# Nanobody substitutions against a CRM domain-containing protein

The target is a CRM domain-containing protein from Spirochaetaceae.

Target sequence: MNNTMAEELNSGARKFLSAKASLIKPVVMLGKEGATPQLIKALEEALRAHELVKLRFVDYKEDRKTIAAELARGVDARLVRIIGNVAVYYRPHEEPEKRRYTLPE

Starting nanobody, numbered sequentially along the chain: EVQLLESGGGEVQPGGSLRLSCAASGFTFSSYIMSWYRQAPGKQREWVSTINKTSVPFYAESVKGRFTISRDNAKNTLYLQMSSLRAEDTAVYYCAAMDLSLPLDYNELYWGQGTLVTVKP

Predicted starting complex, target first:
Amino acid sequence: MNNTMAEELNSGARKFLSAKASLIKPVVMLGKEGATPQLIKALEEALRAHELVKLRFVDYKEDRKTIAAELARGVDARLVRIIGNVAVYYRPHEEPEKRRYTLPE
Amino acid sequence: EVQLLESGGGEVQPGGSLRLSCAASGFTFSSYIMSWYRQAPGKQREWVSTINKTSVPFYAESVKGRFTISRDNAKNTLYLQMSSLRAEDTAVYYCAAMDLSLPLDYNELYWGQGTLVTVKP
Repeated sequence: MNNTMAEELNSGARKFLSAKASLIKPVVMLGKEGATPQLIKALEEALRAHELVKLRFVDYKEDRKTIAAELARGVDARLVRIIGNVAVYYRPHEEPEKRRYTLPE
Repeated sequence: EVQLLESGGGEVQPGGSLRLSCAASGFTFSSYIMSWYRQAPGKQREWVSTINKTSVPFYAESVKGRFTISRDNAKNTLYLQMSSLRAEDTAVYYCAAMDLSLPLDYNELYWGQGTLVTVKP
């Protein structure tokens, strides 16, 4: 993977974040209304508060992989994984000393 | 005061194209999430497309591949380029804006007055 893909998490970081994500609940829900401004605002605020966030697809399940990737790009977050109908996002605080997670390596 | 004024609606043949504009004033346009909604006669208003502050677009399934949302932050203008128009796209189209500084529980949208798009055979 070249440096232009530095936004992608290495496998160790993905494992670490996935394990942490198993301990939290989804706090953002994507319903039949779609990727509305309200959904995007909710995801942004959850990422700012928690850095690691789960979003549940209540609708658009057939398109969840595409929408999850678009949302990650839209909120400048890393898509850690998709588990069933749940997408896991990570966006660290811009100031390193305020980050809630220390990624391996 | 937030003001949104849509324009560019009109009549068009199936398969045709139109470009809608929404002139915005009374707020810092570049810091808002912008979107288009539409309402056909007798139906509920439905979401069409959203564009975030950094120009990442989102589309309803029914318009994906045919509509393109964009924004020009220097001109405080939101656009919707519509192509391959169909009869079911006939609706009043509304520009909407969301202030990201408001708490999560205050998800009110600011609305324009709408512009009518009619697709006729």

All structures and binding effects described here are computed predictions, not laboratory measurements.

## Trial 1

Q: How does changing the binder's Ile33 to Leu, in CDR1, turn out?

A: It is a large predicted gain, and this variant becomes the incumbent. Both isomers rest against target Pro37 and Ile40, but nearby contacts rearrange: binder Trp47 reaches Pro37, while binder Thr50 loses a hydrogen bond. Leucine branches farther from the backbone and may fit this nonpolar patch better.

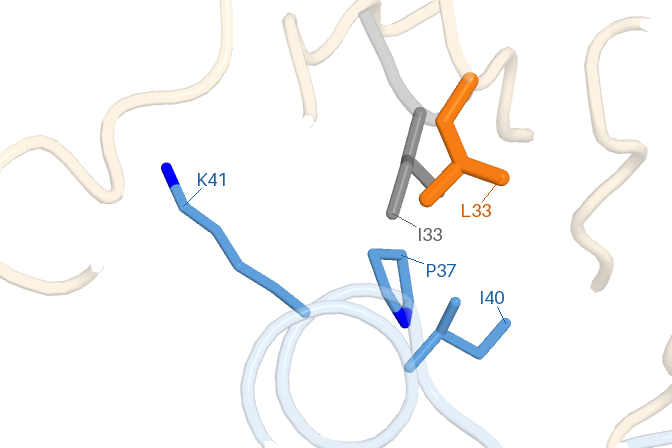
Ile33 (old side chain, gray) to Leu (new, orange), with target Pro37, Ile40 and Lys41 (blue). In every panel, a dashed line is a polar contact in that particular model; the text follows the consensus of the predictions, so the two can differ.

## Trial 2

Q: What follows from changing binder Asn107 to Asp in CDR3?

A: The prediction is essentially unchanged, so the incumbent stays. Asparagine grazes target Gln38 and Lys41, and aspartate only Lys41, perhaps too lightly for its charge to matter.

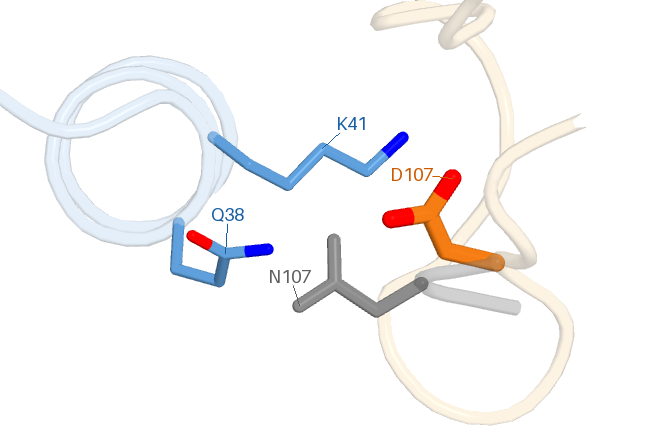
Asn107 to Asp, with target Gln38 and Lys41.

## Trial 3

Q: What if the binder's CDR3 takes Ser101 to Arg and Pro103 to Asp together?

A: The pair is far inferior by the score and is dropped. Ser101 brushes target Arg48 and Pro103 makes a backbone hydrogen bond to target Lys41, whereas the variant cannot be placed reliably. Repulsion between arginines or a loosened loop could be responsible.

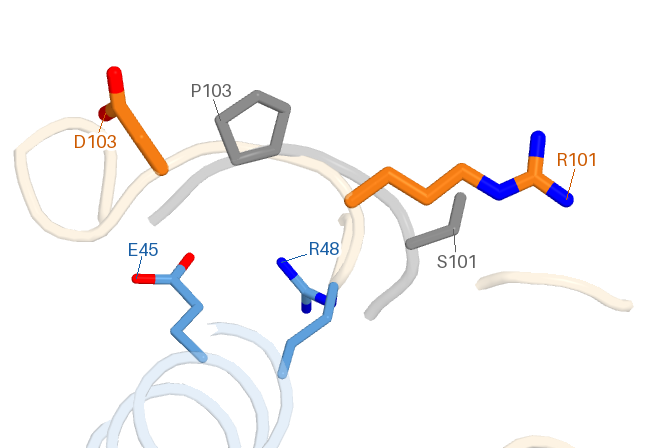
Ser101 to Arg and Pro103 to Asp, with target Glu45 and Arg48.

## Trial 4

Q: How does binder Phe58 to Tyr, in CDR2, fare?

A: It is expected to hurt greatly, and Phe58 stays. Phenylalanine nestles among target Ala35, Ile40, Glu70, Leu71 and Gly74; tyrosine yields no dependable complex. This largely nonpolar site may have no room or partner for a hydroxyl.

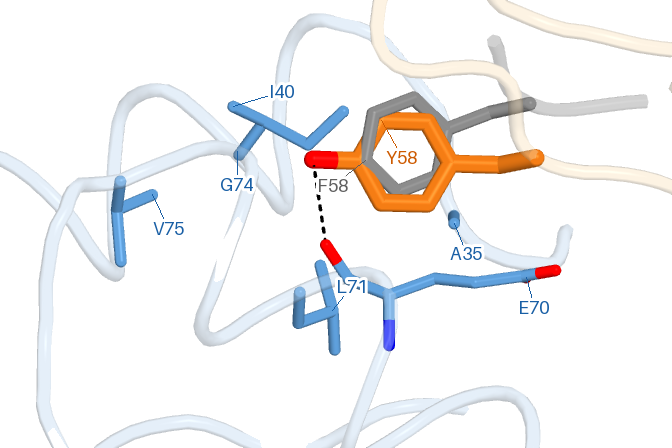
Phe58 to Tyr, with target Ala35, Ile40, Glu70 and Leu71.

## Trial 5

Q: What does binder Asn52 to Asp do in CDR2?

A: It is computed to be strongly unfavorable and is discarded. Asparagine hydrogen-bonds to the backbone of target Gly74, which aspartate hardly reaches. A negative charge probably sits poorly beside backbone carbonyls.

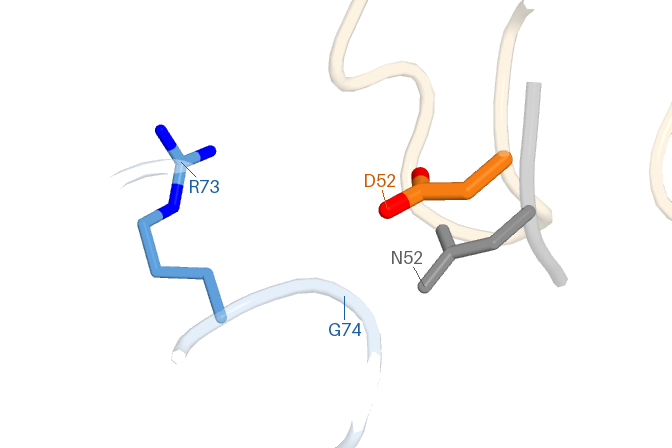
Asn52 to Asp, with target Arg73 and Gly74.

## Trial 6

Q: What is the effect of binder Leu104 to Met in CDR3?

A: The variant is superior by the score and becomes the incumbent. Leucine lies against target Lys41, Ala42 and Glu45. Methionine keeps Lys41 and Glu45 and adds a backbone hydrogen bond to the latter, though these contacts do not settle why it is preferred.

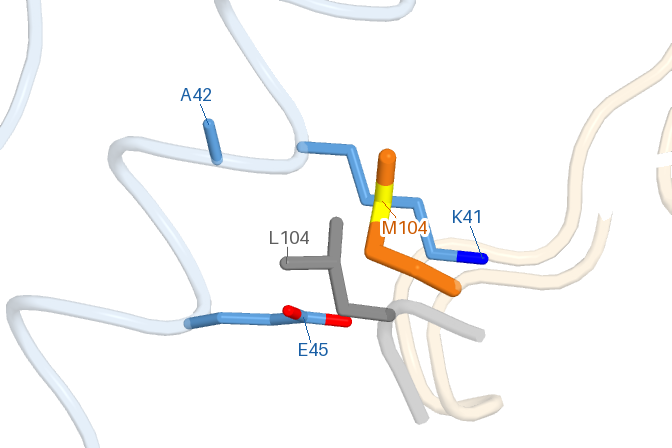
Leu104 to Met, with target Lys41, Ala42 and Glu45.

## Trial 7

Q: How does binder Leu102 to Glu, also in CDR3, compare?

A: This is a predicted loss, so Leu102 remains. Either residue makes a backbone hydrogen bond to target Lys41, and glutamate adds no salt bridge. The contacts leave the loss unexplained.

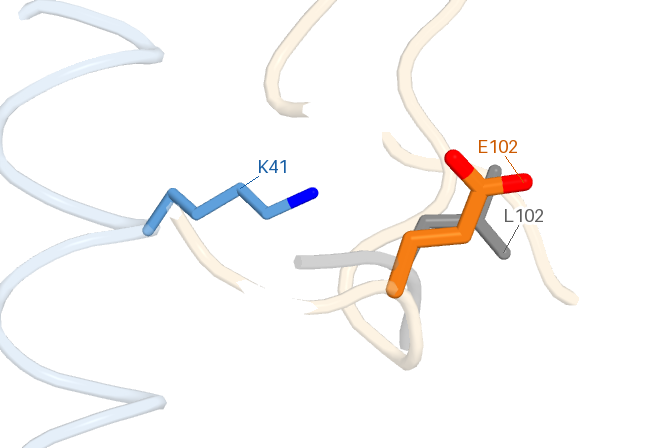
Leu102 to Glu, with target Lys41.

## Trial 8

Q: What happens with binder Phe58 to Ile in CDR2 plus Glu108 to Met in CDR3?

A: Together they are expected to hurt badly, and neither is kept. The Phe58 ring has broad contacts, while Glu108 only skims target Lys41; the variant has no trustworthy placement. Losing the ring seems the likelier cause, but this trial cannot separate the substitutions.

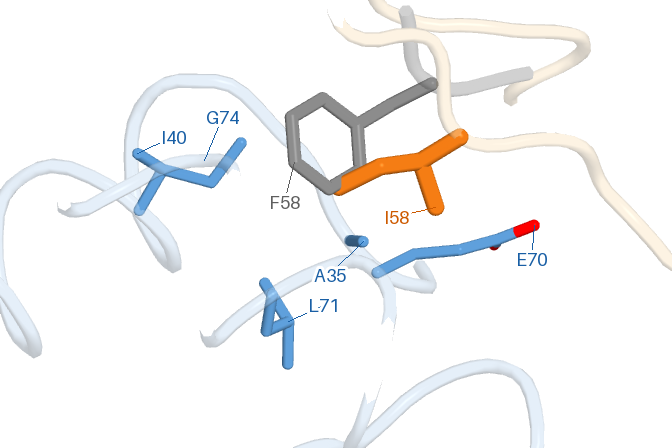
Phe58 to Ile, with target Ala35, Ile40, Glu70 and Leu71.

## Trial 9

Q: What comes of binder Ser101 to Asp in CDR3?

A: It is inferior by the score, and the incumbent stands. A faint contact with target Arg48 becomes a salt bridge, while binder Glu61 leaves target Tyr60. The ion pair may not repay the cost of stripping water from its charges.

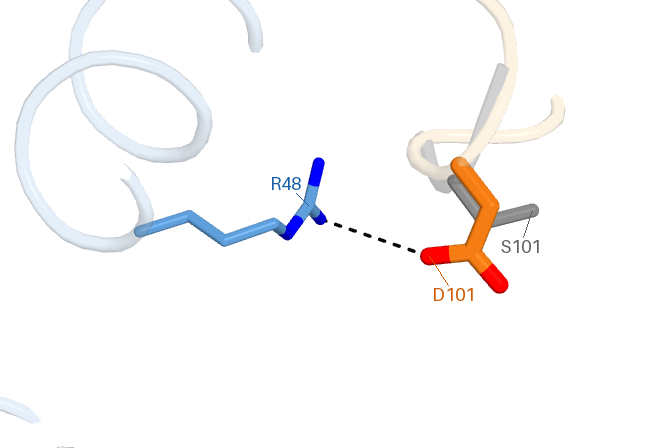
Ser101 to Asp, with target Arg48.

## Trial 10

Q: What does binder Asn52 to Thr do in CDR2?

A: It is computed to be favorable and joins the incumbent. Threonine stays against target Gly74 without asparagine's hydrogen bond. Binder Thr54 now bonds to the backbone of target Arg73, and binder Val56 meets target Glu70, suggesting that a compact, neutral residue lets the loop settle better.

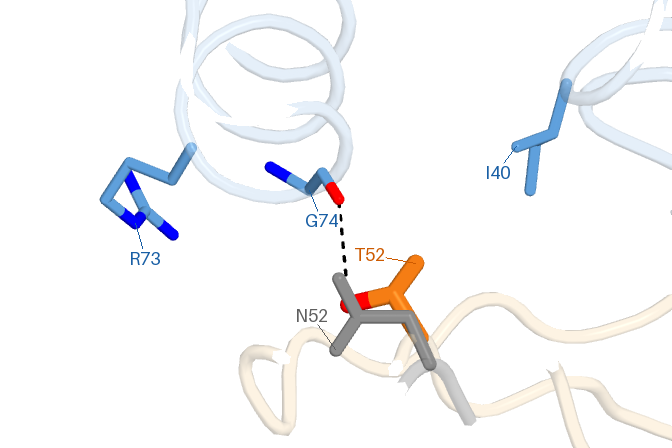
Asn52 to Thr, with target Ile40, Arg73 and Gly74.

## Trial 11

Q: How does binder Phe58 to Ile fare alone?

A: It is a large predicted loss and is rejected. Of the ring's target partners, Ala35, Ile40, Glu70 and Leu71, only Ile40 remains, and the binder's new Thr54 and Val56 contacts disappear. Hydrophobicity without the ring's reach appears insufficient.

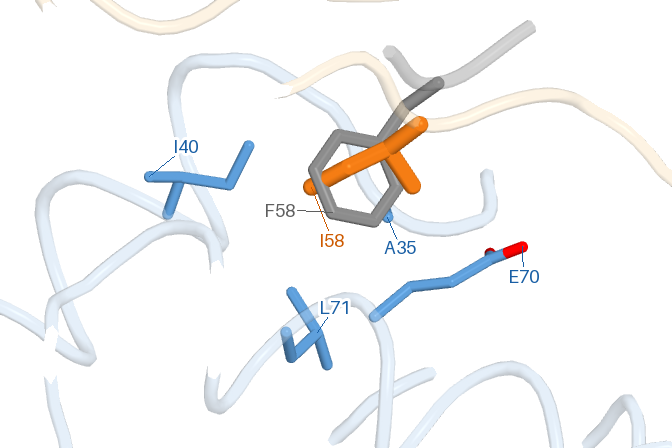
Phe58 to Ile, with target Ala35, Ile40, Glu70 and Leu71.

## Trial 12

Q: What if the binder's CDR3 takes Leu100 to Thr and Leu109 to Glu?

A: The pair is expected to help, and both enter the incumbent. Position 100 still touches target Lys41 and Glu44 and keeps its backbone bond to Arg48; position 109 still just grazes target Gln38. Binder Ser101 and Pro103 gain backbone hydrogen bonds to Arg48 and Lys41, respectively. The loop may sit better, but neither substitution can be credited alone.

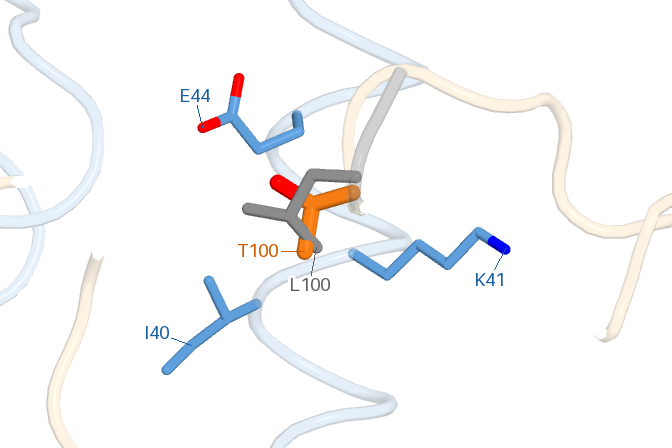
Leu100 to Thr, with target Ile40, Lys41 and Glu44.

## Trial 13

Q: What follows from binder Leu33 to Trp in CDR1?

A: The result is far inferior by the score, so Leu33 stays. Tryptophan keeps target Ile40, gives up Pro37, reaches Ala35 and hydrogen-bonds to Glu70. The binder shifts, probably to accommodate the bulk, and its Thr52 and Thr54 lose contacts with target Gly74 and Arg73.

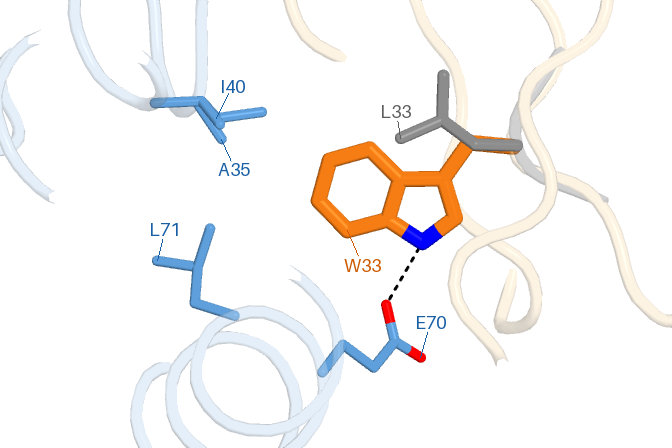
Leu33 to Trp, with target Ala35, Ile40 and Glu70, the old binder overlaid on the new pose.

## Trial 14

Q: How does binder Leu33 to Gly compare?

A: It is computed to be highly unfavorable and is dropped. Contacts with target Pro37 and Ile40 vanish, and the binder docks differently, with glycine just brushing target Thr66. Leucine's side chain apparently anchors the orientation.

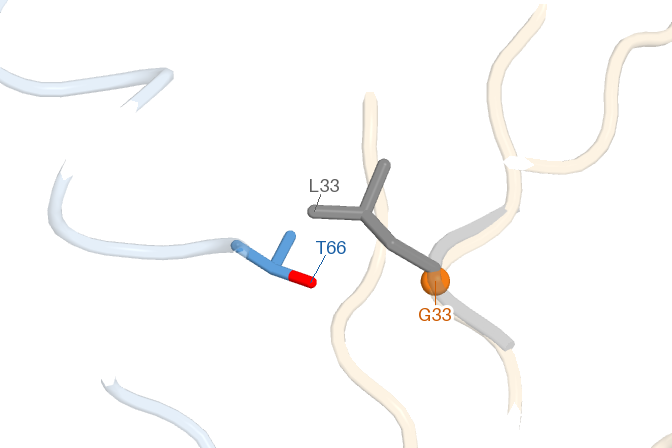
Leu33 to Gly, with target Thr66, the old binder overlaid on the new pose.

## Trial 15

Q: What about binder Leu33 to Asp in CDR1 with Thr54 to Ile in CDR2?

A: A large predicted loss leaves the incumbent in place. Aspartate loses target Pro37 and scarcely meets Ile40. Isoleucine leans on target Asp76 but lacks threonine's hydrogen bonds to the Arg73 and Gly74 backbone. The charge at a nonpolar patch, the missing hydroxyl, or both could be responsible.

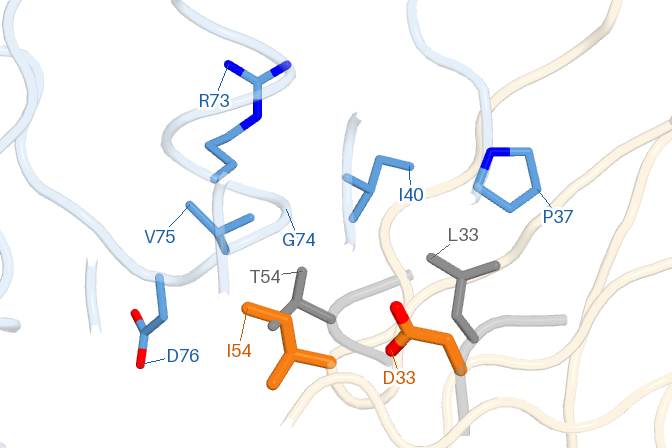
Leu33 to Asp and Thr54 to Ile, with target Pro37, Ile40, Arg73, Gly74 and Asp76.

## Trial 16

Q: What is the effect of binder Met104 to Pro in CDR3?

A: It is about level by the score, and Met104 is retained. Proline keeps target Glu45 but not Lys41 or Ala42, and backbone hydrogen bonds from binder positions 101, 103 and 104 go. Its rigidity might offset those losses.

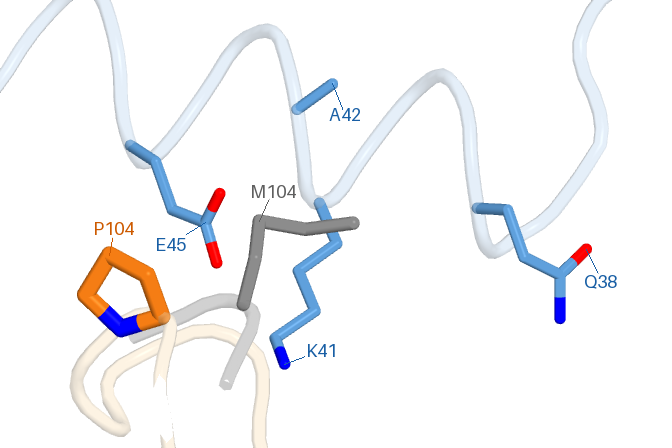
Met104 to Pro, with target Lys41, Ala42 and Glu45.

## Trial 17

Q: How does binder Ser35 to Arg, in CDR1, turn out?

A: It is expected to hurt severely and is not kept. Serine lightly touches target Pro37. With arginine the binder docks another way, forming a salt bridge to target Glu70 close to the like-charged Arg73. The long side chain probably cannot fit the original arrangement.

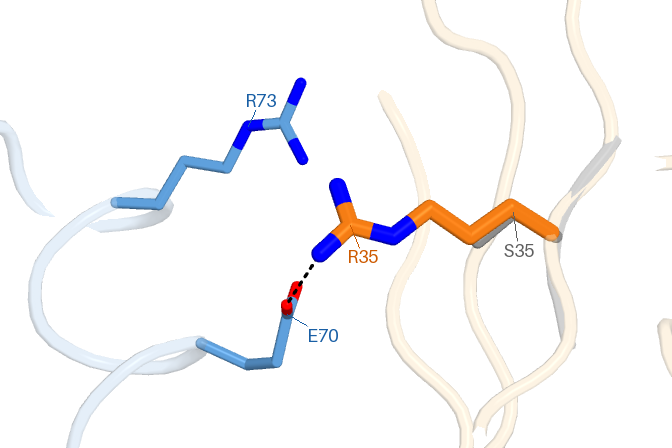
Ser35 to Arg, with target Glu70 and Arg73, the old binder overlaid on the new pose.

## The best design

The last incumbent, far superior to the start by the score, has a confidently predicted interface. It carries Ile33 to Leu, Asn52 to Thr, Leu100 to Thr, Leu104 to Met and Leu109 to Glu.

Final sequence: EVQLLESGGGEVQPGGSLRLSCAASGFTFSSYLMSWYRQAPGKQREWVSTITKTSVPFYAESVKGRFTISRDNAKNTLYLQMSSLRAEDTAVYYCAAMDTSLPMDYNEEYWGQGTLVTVKP

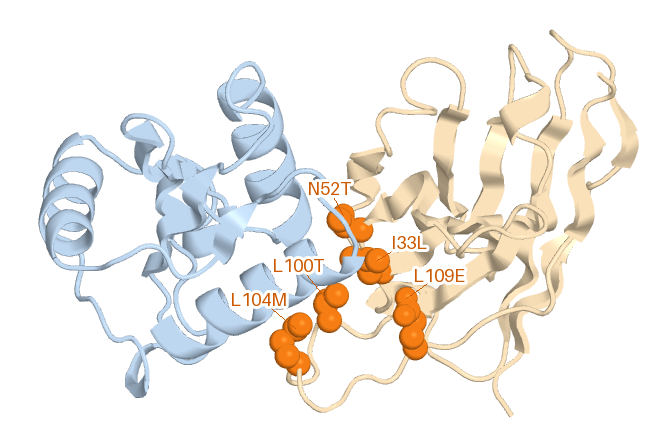
The final complex, with the target pale blue, the binder pale orange and the changed side chains as orange spheres.

## What this target wants from a binder

The predictions favor two closely fitted nonpolar binder residues: Leu33 against target Pro37 and Ile40, and Phe58 across target Ala35, Ile40, Glu70 and Leu71. Beside target Arg73 and Gly74, they favor a small, neutral threonine at binder position 52, with Thr54 supplying hydrogen bonds.

Along the target helix from Lys41 to Arg48, CDR3 combines packing with backbone hydrogen bonds. Methionine or proline serves at binder position 104, and Thr100 and Glu109 are favored as a pair.

The predictions argue against resizing binder position 33, replacing Phe58 with tyrosine or isoleucine, putting arginine at 35, or placing acids at 52, 101 or 102, even where a salt bridge forms.